The target was holo-[acyl-carrier-protein] synthase from Clostridia.

Target sequence: MIIGIGTDLVEVDRMEKAASRKNFMESYFTARERELFGRRNWKIQTIAGNFAVKEAVSKALGTGIGNVRLVDVEVLRDSLGKPVVHLHGYAKSHAQALGVDRIHASISHTGQQAMAFVVAEGGGM

Starting nanobody, numbered sequentially along the chain: QVQLVESGGGLVQAGGSLRLACIASGRTSSLRYTAWFRQAPGKEREFVAAINLKYGPTYYGESVKGRFTISRDNAKNTVYLQMNRLKPEDTAVYFCAARRRYDGGLAAPESYDFWGQGTQVTVSS

Computed backbone of the complex, before any changes:
């Protein structure tokens, strides 16, 4: 059962500007995400894609950004390069309360933008 | 057309410091990143550091993180690399590179359109 869907579009220039703020990377990305970015040669589209997934997950859970900390939506890659979402903190407990048992994410990007599409799935117990 | 000229290389004892400068001339107003790469004999070019010229975020290779600092002076079209606690392993030709685009990996040499001729840094024990 689909519990929620979310989409988000992130401009790469906006991401570069945000990265100039003190502690931006640590405030929004986990250590494992930052390691991922380094392994991808600091490709800006990867950073923007992860950020777009975080925002899309917040929308899919119906909370908006203010209630879910984006650092608690951890976005990694599996061996095939597909996005894998790990929830922590309030994001995790809220998703459990909604009956979410899987989150699917897809990322697309151009040279100037990254887009995420997220489906929160559950209720098959 | 952009020309890049490195300066500040030389011979230094291990533990010492050097400051490299990369001066850009020509049509520089749309450059987005300047980076330093280095190449030791028989090795591939290695990413050292990059800086976003518009907003200021900086990125470092693991082997230099904490020892080297990249900075900019946009009024002089100059990017600096402050190299502290130098080791014999830092011996290389250091190249500055610049690009207009912000897509692609910052640590990938092929993503840079303009290159300097290089300056030799030699660290003796």

All structures and binding effects described here were predicted by computation, not measured in a laboratory.

The first round paired Y55H with A107Q in the starting nanobody, the initial reference. In CDR2, Tyr55 had hydrogen-bonded to the target's Asp13 and lain against Asp13, Glu16 and Lys17; in CDR3, Ala107 had rested on the target's Asn41, sharing a backbone hydrogen bond. Against the reference, the pair was predicted to be far worse. No reliable binding geometry emerged. Histidine's shorter reach or glutamine's bulk could have been responsible.

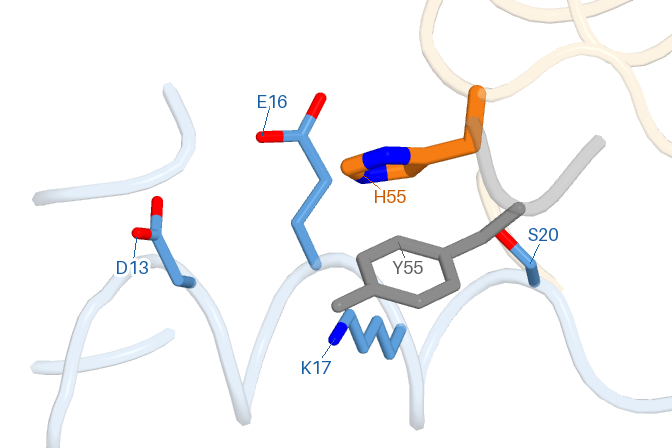
Y55H beside the target's Asp13, Glu16 and Lys17, with the old side chain gray, the new one orange and target residues blue. In every panel, a dashed line is a polar contact in that particular model; the text follows the consensus of the predictions, so the two can differ.

Round two combined Y55F with L106V. The binder's Leu106 had packed against the target's Trp42 and made a backbone hydrogen bond to Asn41. Grafting these mutations onto the reference greatly loosened its predicted grip, leaving the pose uncertain. Phenylalanine lacks the hydroxyl to bond with Asp13, and valine is shorter than leucine, but their effects could not be separated.

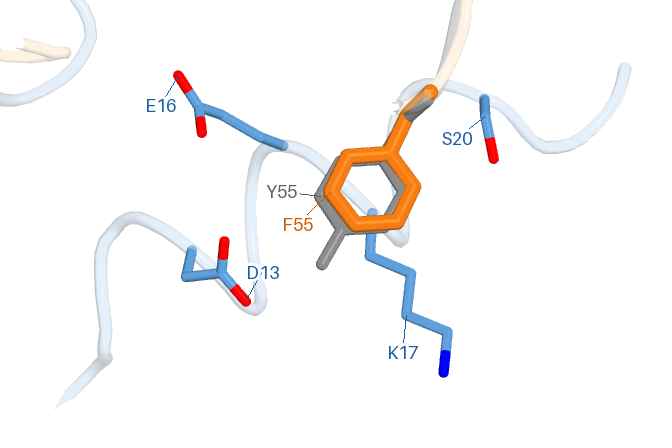
Y55F, overlaid on the earlier pose, near the target's Asp13, Glu16 and Lys17.

Round three tested Y102M in CDR3, where the tyrosine had touched the target's Val12, Glu16 and Gln112. Here the mutation raised predicted binding, and the variant became the reference. Methionine retained Val12 and Gln112 but gave up Glu16. Its flexible chain may have fitted more easily, although no added contact explained the gain.

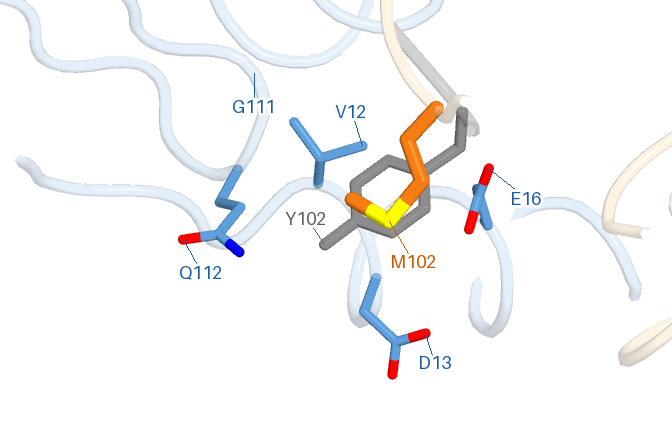
Y102M among the target's Val12, Glu16 and Gln112.

In round four, M102Y reverted that methionine, while A107G removed the methyl group from the alanine resting on the target's Asn41. The result was much poorer predicted binding, with no dependable pose. This variant was simply the starting nanobody plus A107G, which implicated the glycine. It may have loosened the backbone that bonded to Asn41.

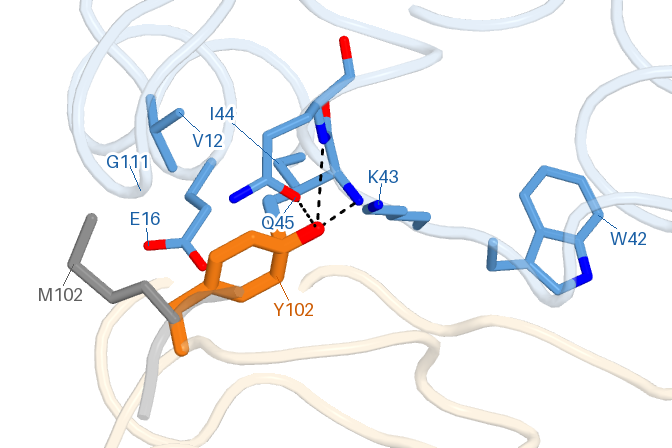
M102Y with the target's Val12, Glu16, Ile44 and Gln45.

Round five introduced G104N at a CDR3 glycine that had only grazed the target's Lys43 and Gln45. Following this mutation, the modelled complex was far less stable and could not be placed with confidence. The loop may have needed a backbone conformation favored by glycine, or lacked room for a side chain.

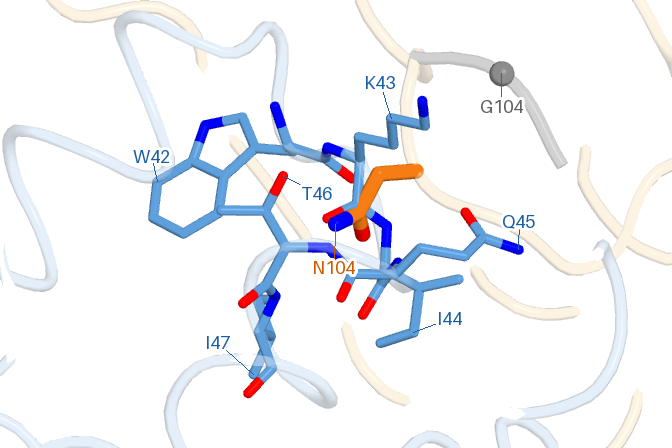
G104N, overlaid on the earlier pose, near the target's Lys43, Ile44 and Gln45.

Round six joined M102Y to D103S. The binder's Met102 had contacted the target's Val12 and Gln112, while Asp103 had brushed Gln45 and Gly111. After these mutations, predicted affinity was much lower and the pose unresolved. Only D103S distinguished this variant from the start, so the aspartate seemed to matter in this setting, though its faint contacts did not show why.

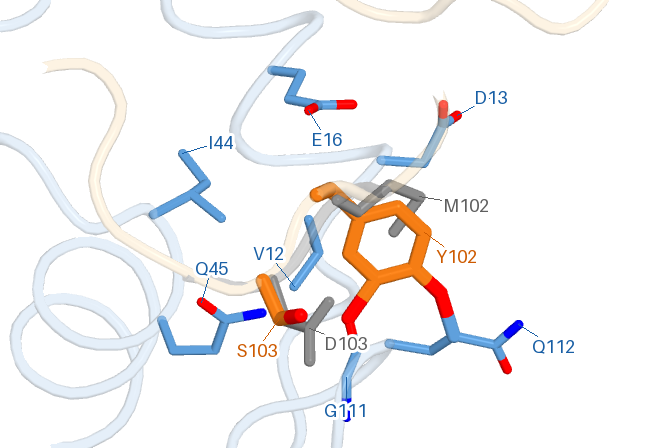
M102Y and D103S near the target's Val12, Gln45, Gly111 and Gln112.

Round seven made A108L, enlarging a CDR3 alanine that had scarcely reached the target's Asn41. The variant was predicted to be far worse than the reference. Without a trustworthy pose, the cause stayed unclear; leucine might have disturbed the loop as it was then arranged.

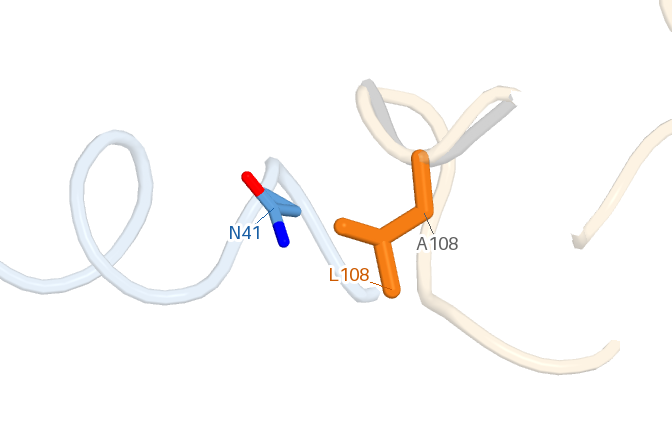
A108L, overlaid on the earlier pose, beside the target's Asn41.

Round eight brought together Y55F, M102G, D103S and L106G. The old side chains had met the target around Asp13, Val12, Gly111 and Trp42, respectively. Adding the set to the reference sharply weakened its modelled hold, and no credible pose remained. Lost packing and a more flexible CDR3 were plausible causes, but no single mutation could be blamed.

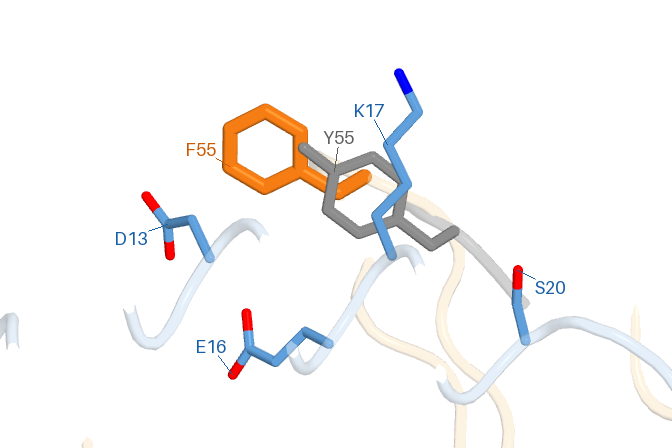
Y55F with the target's Asp13, Glu16, Lys17 and Ser20.

Round nine tried G104S, placing a small side chain at the glycine that skirted the target's Lys43 and Gln45. This lowered predicted binding steeply and left the geometry uncertain. Since serine fared as asparagine had, the position appeared to depend on glycine itself, perhaps for its backbone freedom.

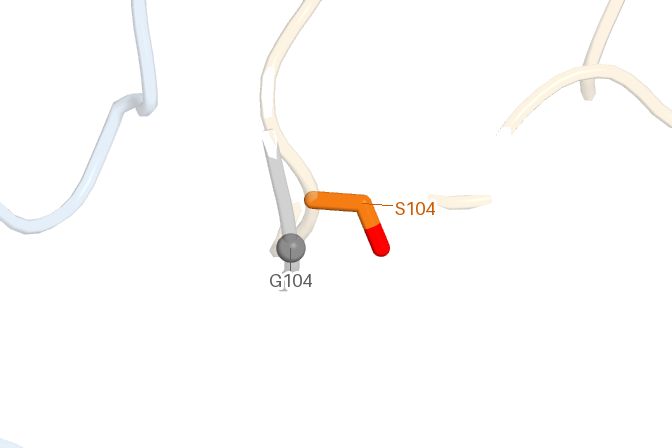
G104S, with no target residue near enough to be drawn.

In round ten, Y59M replaced a CDR2 tyrosine that had leaned on the target's Trp42. The outcome was poorer predicted binding. Methionine still touched Trp42, suggesting that a flat aromatic ring complemented the tryptophan better than a flexible chain did.

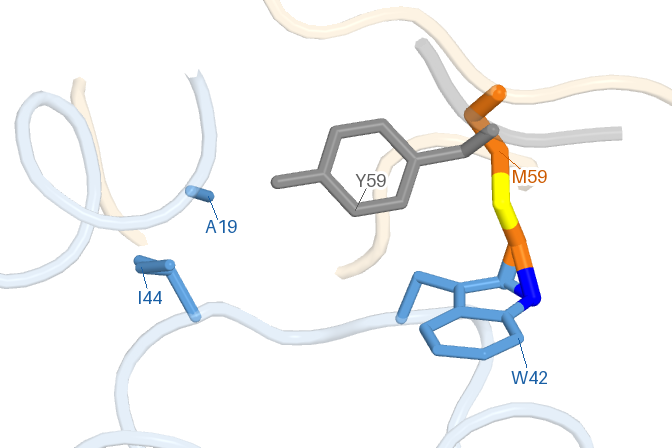
Y59M near the target's Ala19, Trp42 and Ile44.

Round eleven coupled R32K with M102Y. In CDR1, Arg32 had formed salt bridges with the target's Asp13 and Glu16, and in CDR3, Met102 had lain against Val12 and Gln112. Following these mutations, the complex was predicted to be more stable, and it became the reference. Lys32 had no persistent target contact, while Tyr102 packed against Val12 and Asp13 and hydrogen-bonded to Asp13. The binder's Lys54 lost a salt bridge to Asp13, but its Asn52 and Pro57 now touched Glu16, to which its Tyr59 gained a hydrogen bond. Only R32K separated this design from the start, so the lysine had probably allowed CDR2 to settle around Glu16.

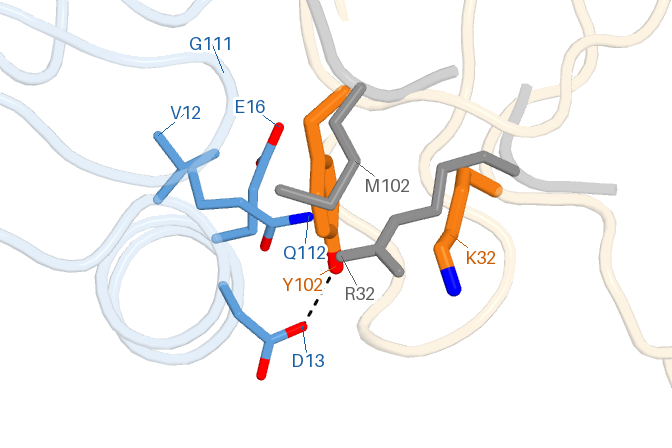
M102Y and R32K with the target's Val12, Asp13 and Glu16.

Round twelve applied Y33H and Y55Q to binder tyrosines that had packed against and hydrogen-bonded to the target's Glu16 and Asp13, respectively. Afterward, predicted affinity was far lower, with no convincing pose. Both replacements could still donate hydrogen bonds, but perhaps lacked tyrosine's reach and broad ring.

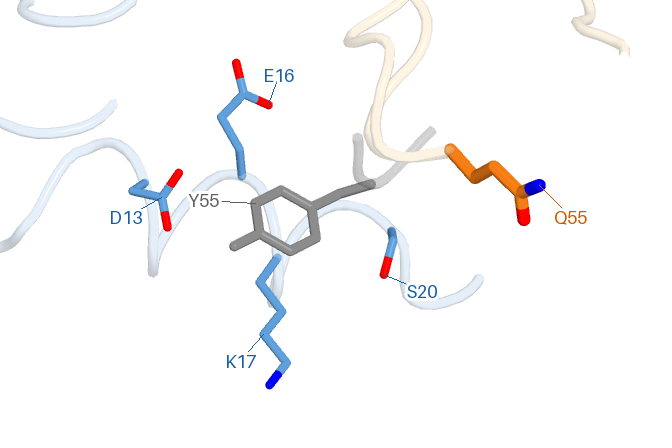
Y55Q, overlaid on the earlier pose, near the target's Asp13, Glu16 and Lys17.

Round thirteen combined Y55F, Y102G, G105A and A107S. Both tyrosines had bonded to the target's Asp13, Gly105 had lightly touched Asn41, Trp42 and Lys43, and Ala107 had held Asn41. Relative to the reference, the prediction was far worse and the pose indeterminate. Losing the hydroxyls directed at Asp13 or reshaping CDR3 could each have contributed.

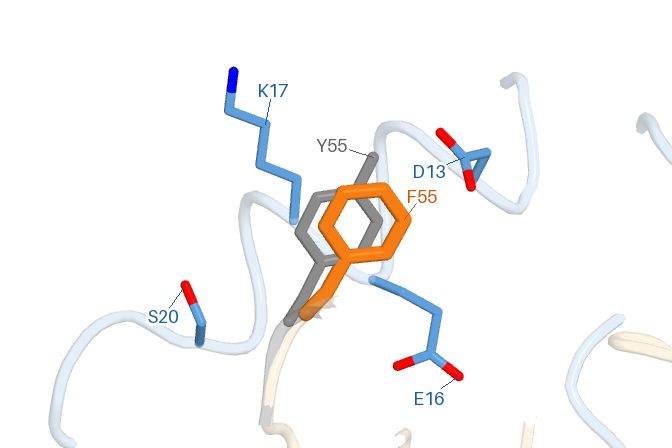
Y55F, overlaid on the earlier pose, beside the target's Asp13, Glu16, Lys17 and Ser20.

Round fourteen made Y102R alone, replacing the tyrosine that had contacted the target's Val12 and bonded to Asp13. Grafting it onto the reference left the predicted grip about the same, and the reference was retained. Arginine found no lasting partner on the target, so the contacts of Tyr102 appeared dispensable in this design.

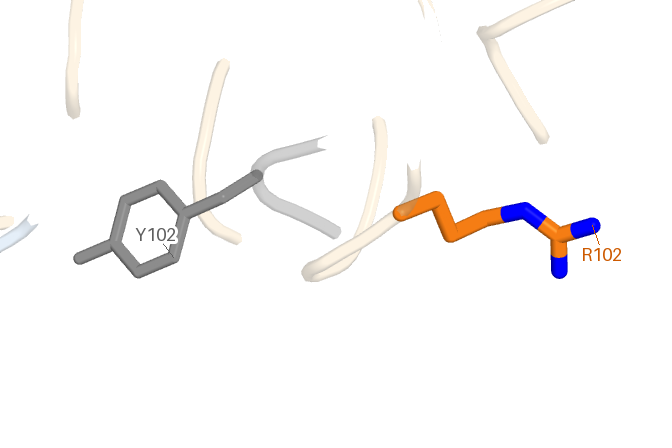
Y102R, with the old binder overlaid on the new pose and no target residue near enough to be drawn.

Round fifteen introduced Y33R, P57F, Y102K and G104D. The tyrosines had bonded to the target's Glu16 and Asp13, respectively; Pro57 had sat against Glu16, Ala19 and Ser20, and Gly104 had skimmed Lys43, Ile44 and Gln45. Here predicted binding fell heavily, and no reliable pose was found. Losing Gly104 might have sufficed, although phenylalanine could also have crowded the target's helix.

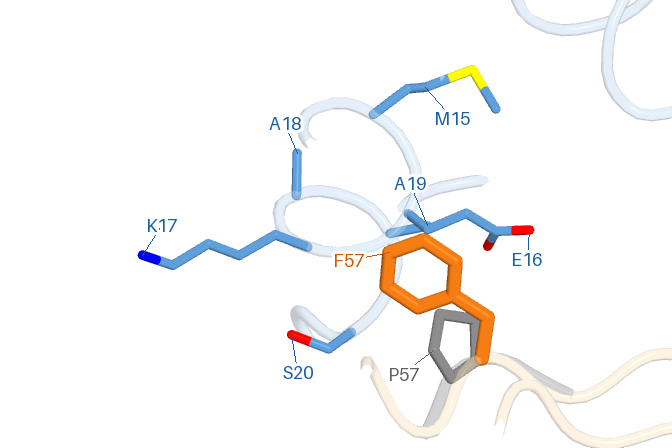
P57F, overlaid on the earlier pose, near the target's Glu16, Ala19 and Ser20.

Round sixteen paired Y59T with L106D. Both old residues had packed against the target's Trp42 and Ile44; Tyr59 had also bonded to Glu16, and the Leu106 backbone to Asn41 and Trp42. The result was much poorer computed binding and an uncertain pose. A short threonine and a charged aspartate were probably ill suited to covering this hydrophobic patch.

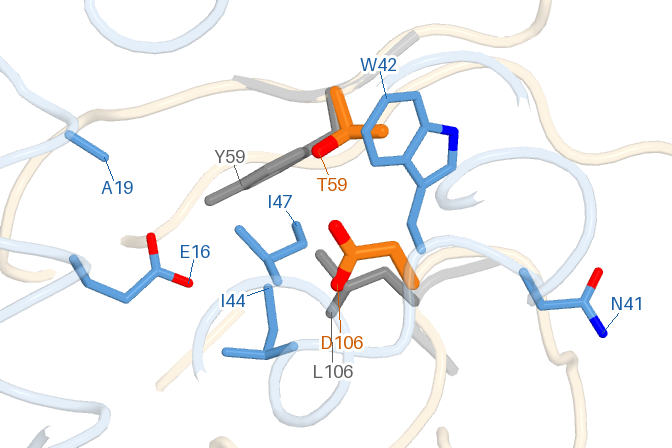
Y59T and L106D, overlaid on the earlier pose, near the target's Glu16, Asn41, Trp42 and Ile44.

Round seventeen combined Y33V, N52I, G104H and A108L. The binder's Tyr33 and Asn52 had flanked the target's Glu16, while Gly104 had brushed Lys43, Ile44 and Gln45, and Ala108 had just reached Asn41. The modelled complex was then far less stable, with no well-defined pose. Placing nonpolar groups beside a carboxylate was one likely cost, and replacing Gly104 another.

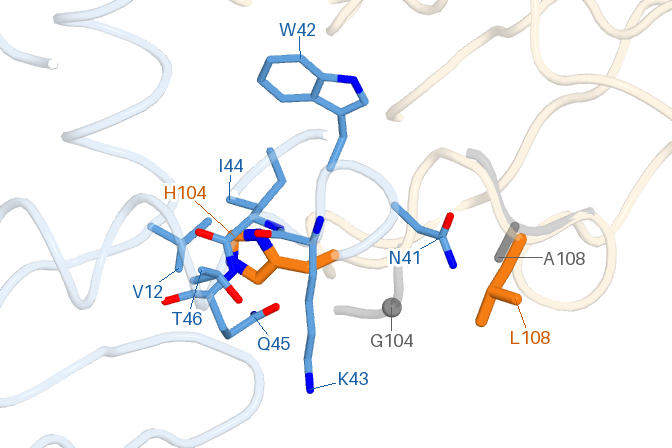
G104H and A108L, overlaid on the earlier pose, near the target's Asn41, Lys43, Ile44 and Gln45.

Round eighteen made R99I, D103S, A108L and D113A, all in CDR3. Arg99 and Asp113 had made no sustained target contact, Asp103 had rested on the target's Gly111, and Ala108 had grazed Asn41. After these mutations, predicted affinity was higher, and the variant became the reference. Leu108 packed against Asn41, while Ile99, Ser103 and Ala113 had no regular target partner. The binder's Tyr60 gained a backbone hydrogen bond to Trp42 and its Tyr102 reached Ile44, as its Tyr33, Asn52 and Pro57 stopped packing against Glu16. The binder seemed to have shifted toward the target's Trp42 loop. D103S and A108L had each been unfavorable earlier, so their effects evidently depended on context, and no one mutation could be credited.

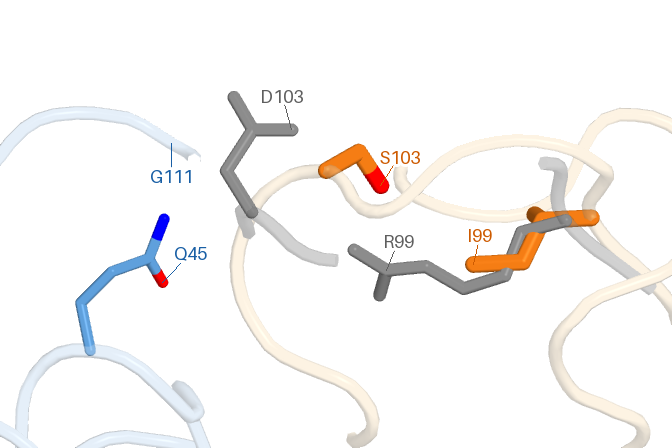
D103S and R99I with the target's Gln45 and Gly111.

This design, carrying R32K, R99I, D103S, A108L and D113A, was the best overall. It was predicted to bind far better than the start, with moderate confidence in its interface.

Final sequence: QVQLVESGGGLVQAGGSLRLACIASGRTSSLKYTAWFRQAPGKEREFVAAINLKYGPTYYGESVKGRFTISRDNAKNTVYLQMNRLKPEDTAVYFCAAIRRYSGGLALPESYAFWGQGTQVTVSS

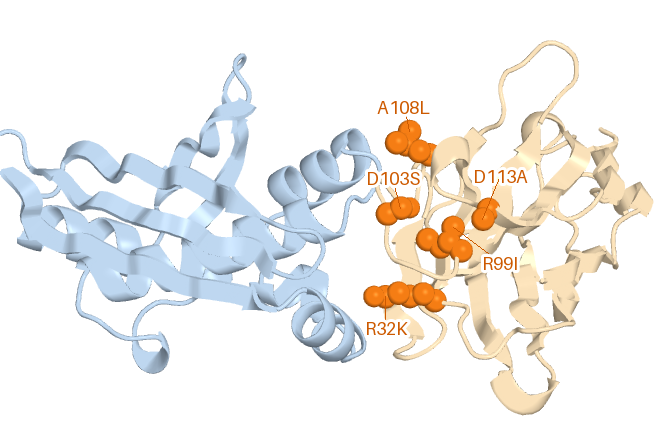
The final complex, with the target pale blue, the binder pale orange and side chains that differ from the start as orange spheres.

The predictions favored a binder that engaged two patches of the target. On the helix bearing Asp13 and Glu16, they favored hydrogen-bond donors and positive charge. In the final model, the binder's Lys32 formed a salt bridge with Glu16, and its Tyr33 and Asn52 hydrogen-bonded to the same residue. Its Tyr55 bonded to Asp13 while lying along the helix, and its compact Pro57 fitted against Ala19 and Ser20. Every variant lacking Tyr33 or Tyr55 fared badly, although neither was changed alone.

The target's stretch from Asn41 to Gln45 called for hydrophobic cover and backbone pairing. The binder's Tyr59 and Leu106 covered Trp42 and Ile44, with framework Phe47 also against Trp42, and position 59 preferred tyrosine to methionine. The backbones of its Leu106 and Ala107 bonded to Asn41, against which its Leu108 packed. Binder position 102 was more permissive, accepting methionine or arginine in earlier designs, though tyrosine ultimately bonded to the target's Gln45 and the backbone of Ile44.

The predictions argued against replacing the binder's Gly104, trimming its Ala107 to glycine, or putting small or charged residues against the target's Trp42. They supported Ser103 and Leu108 only alongside the other mutations of the final design.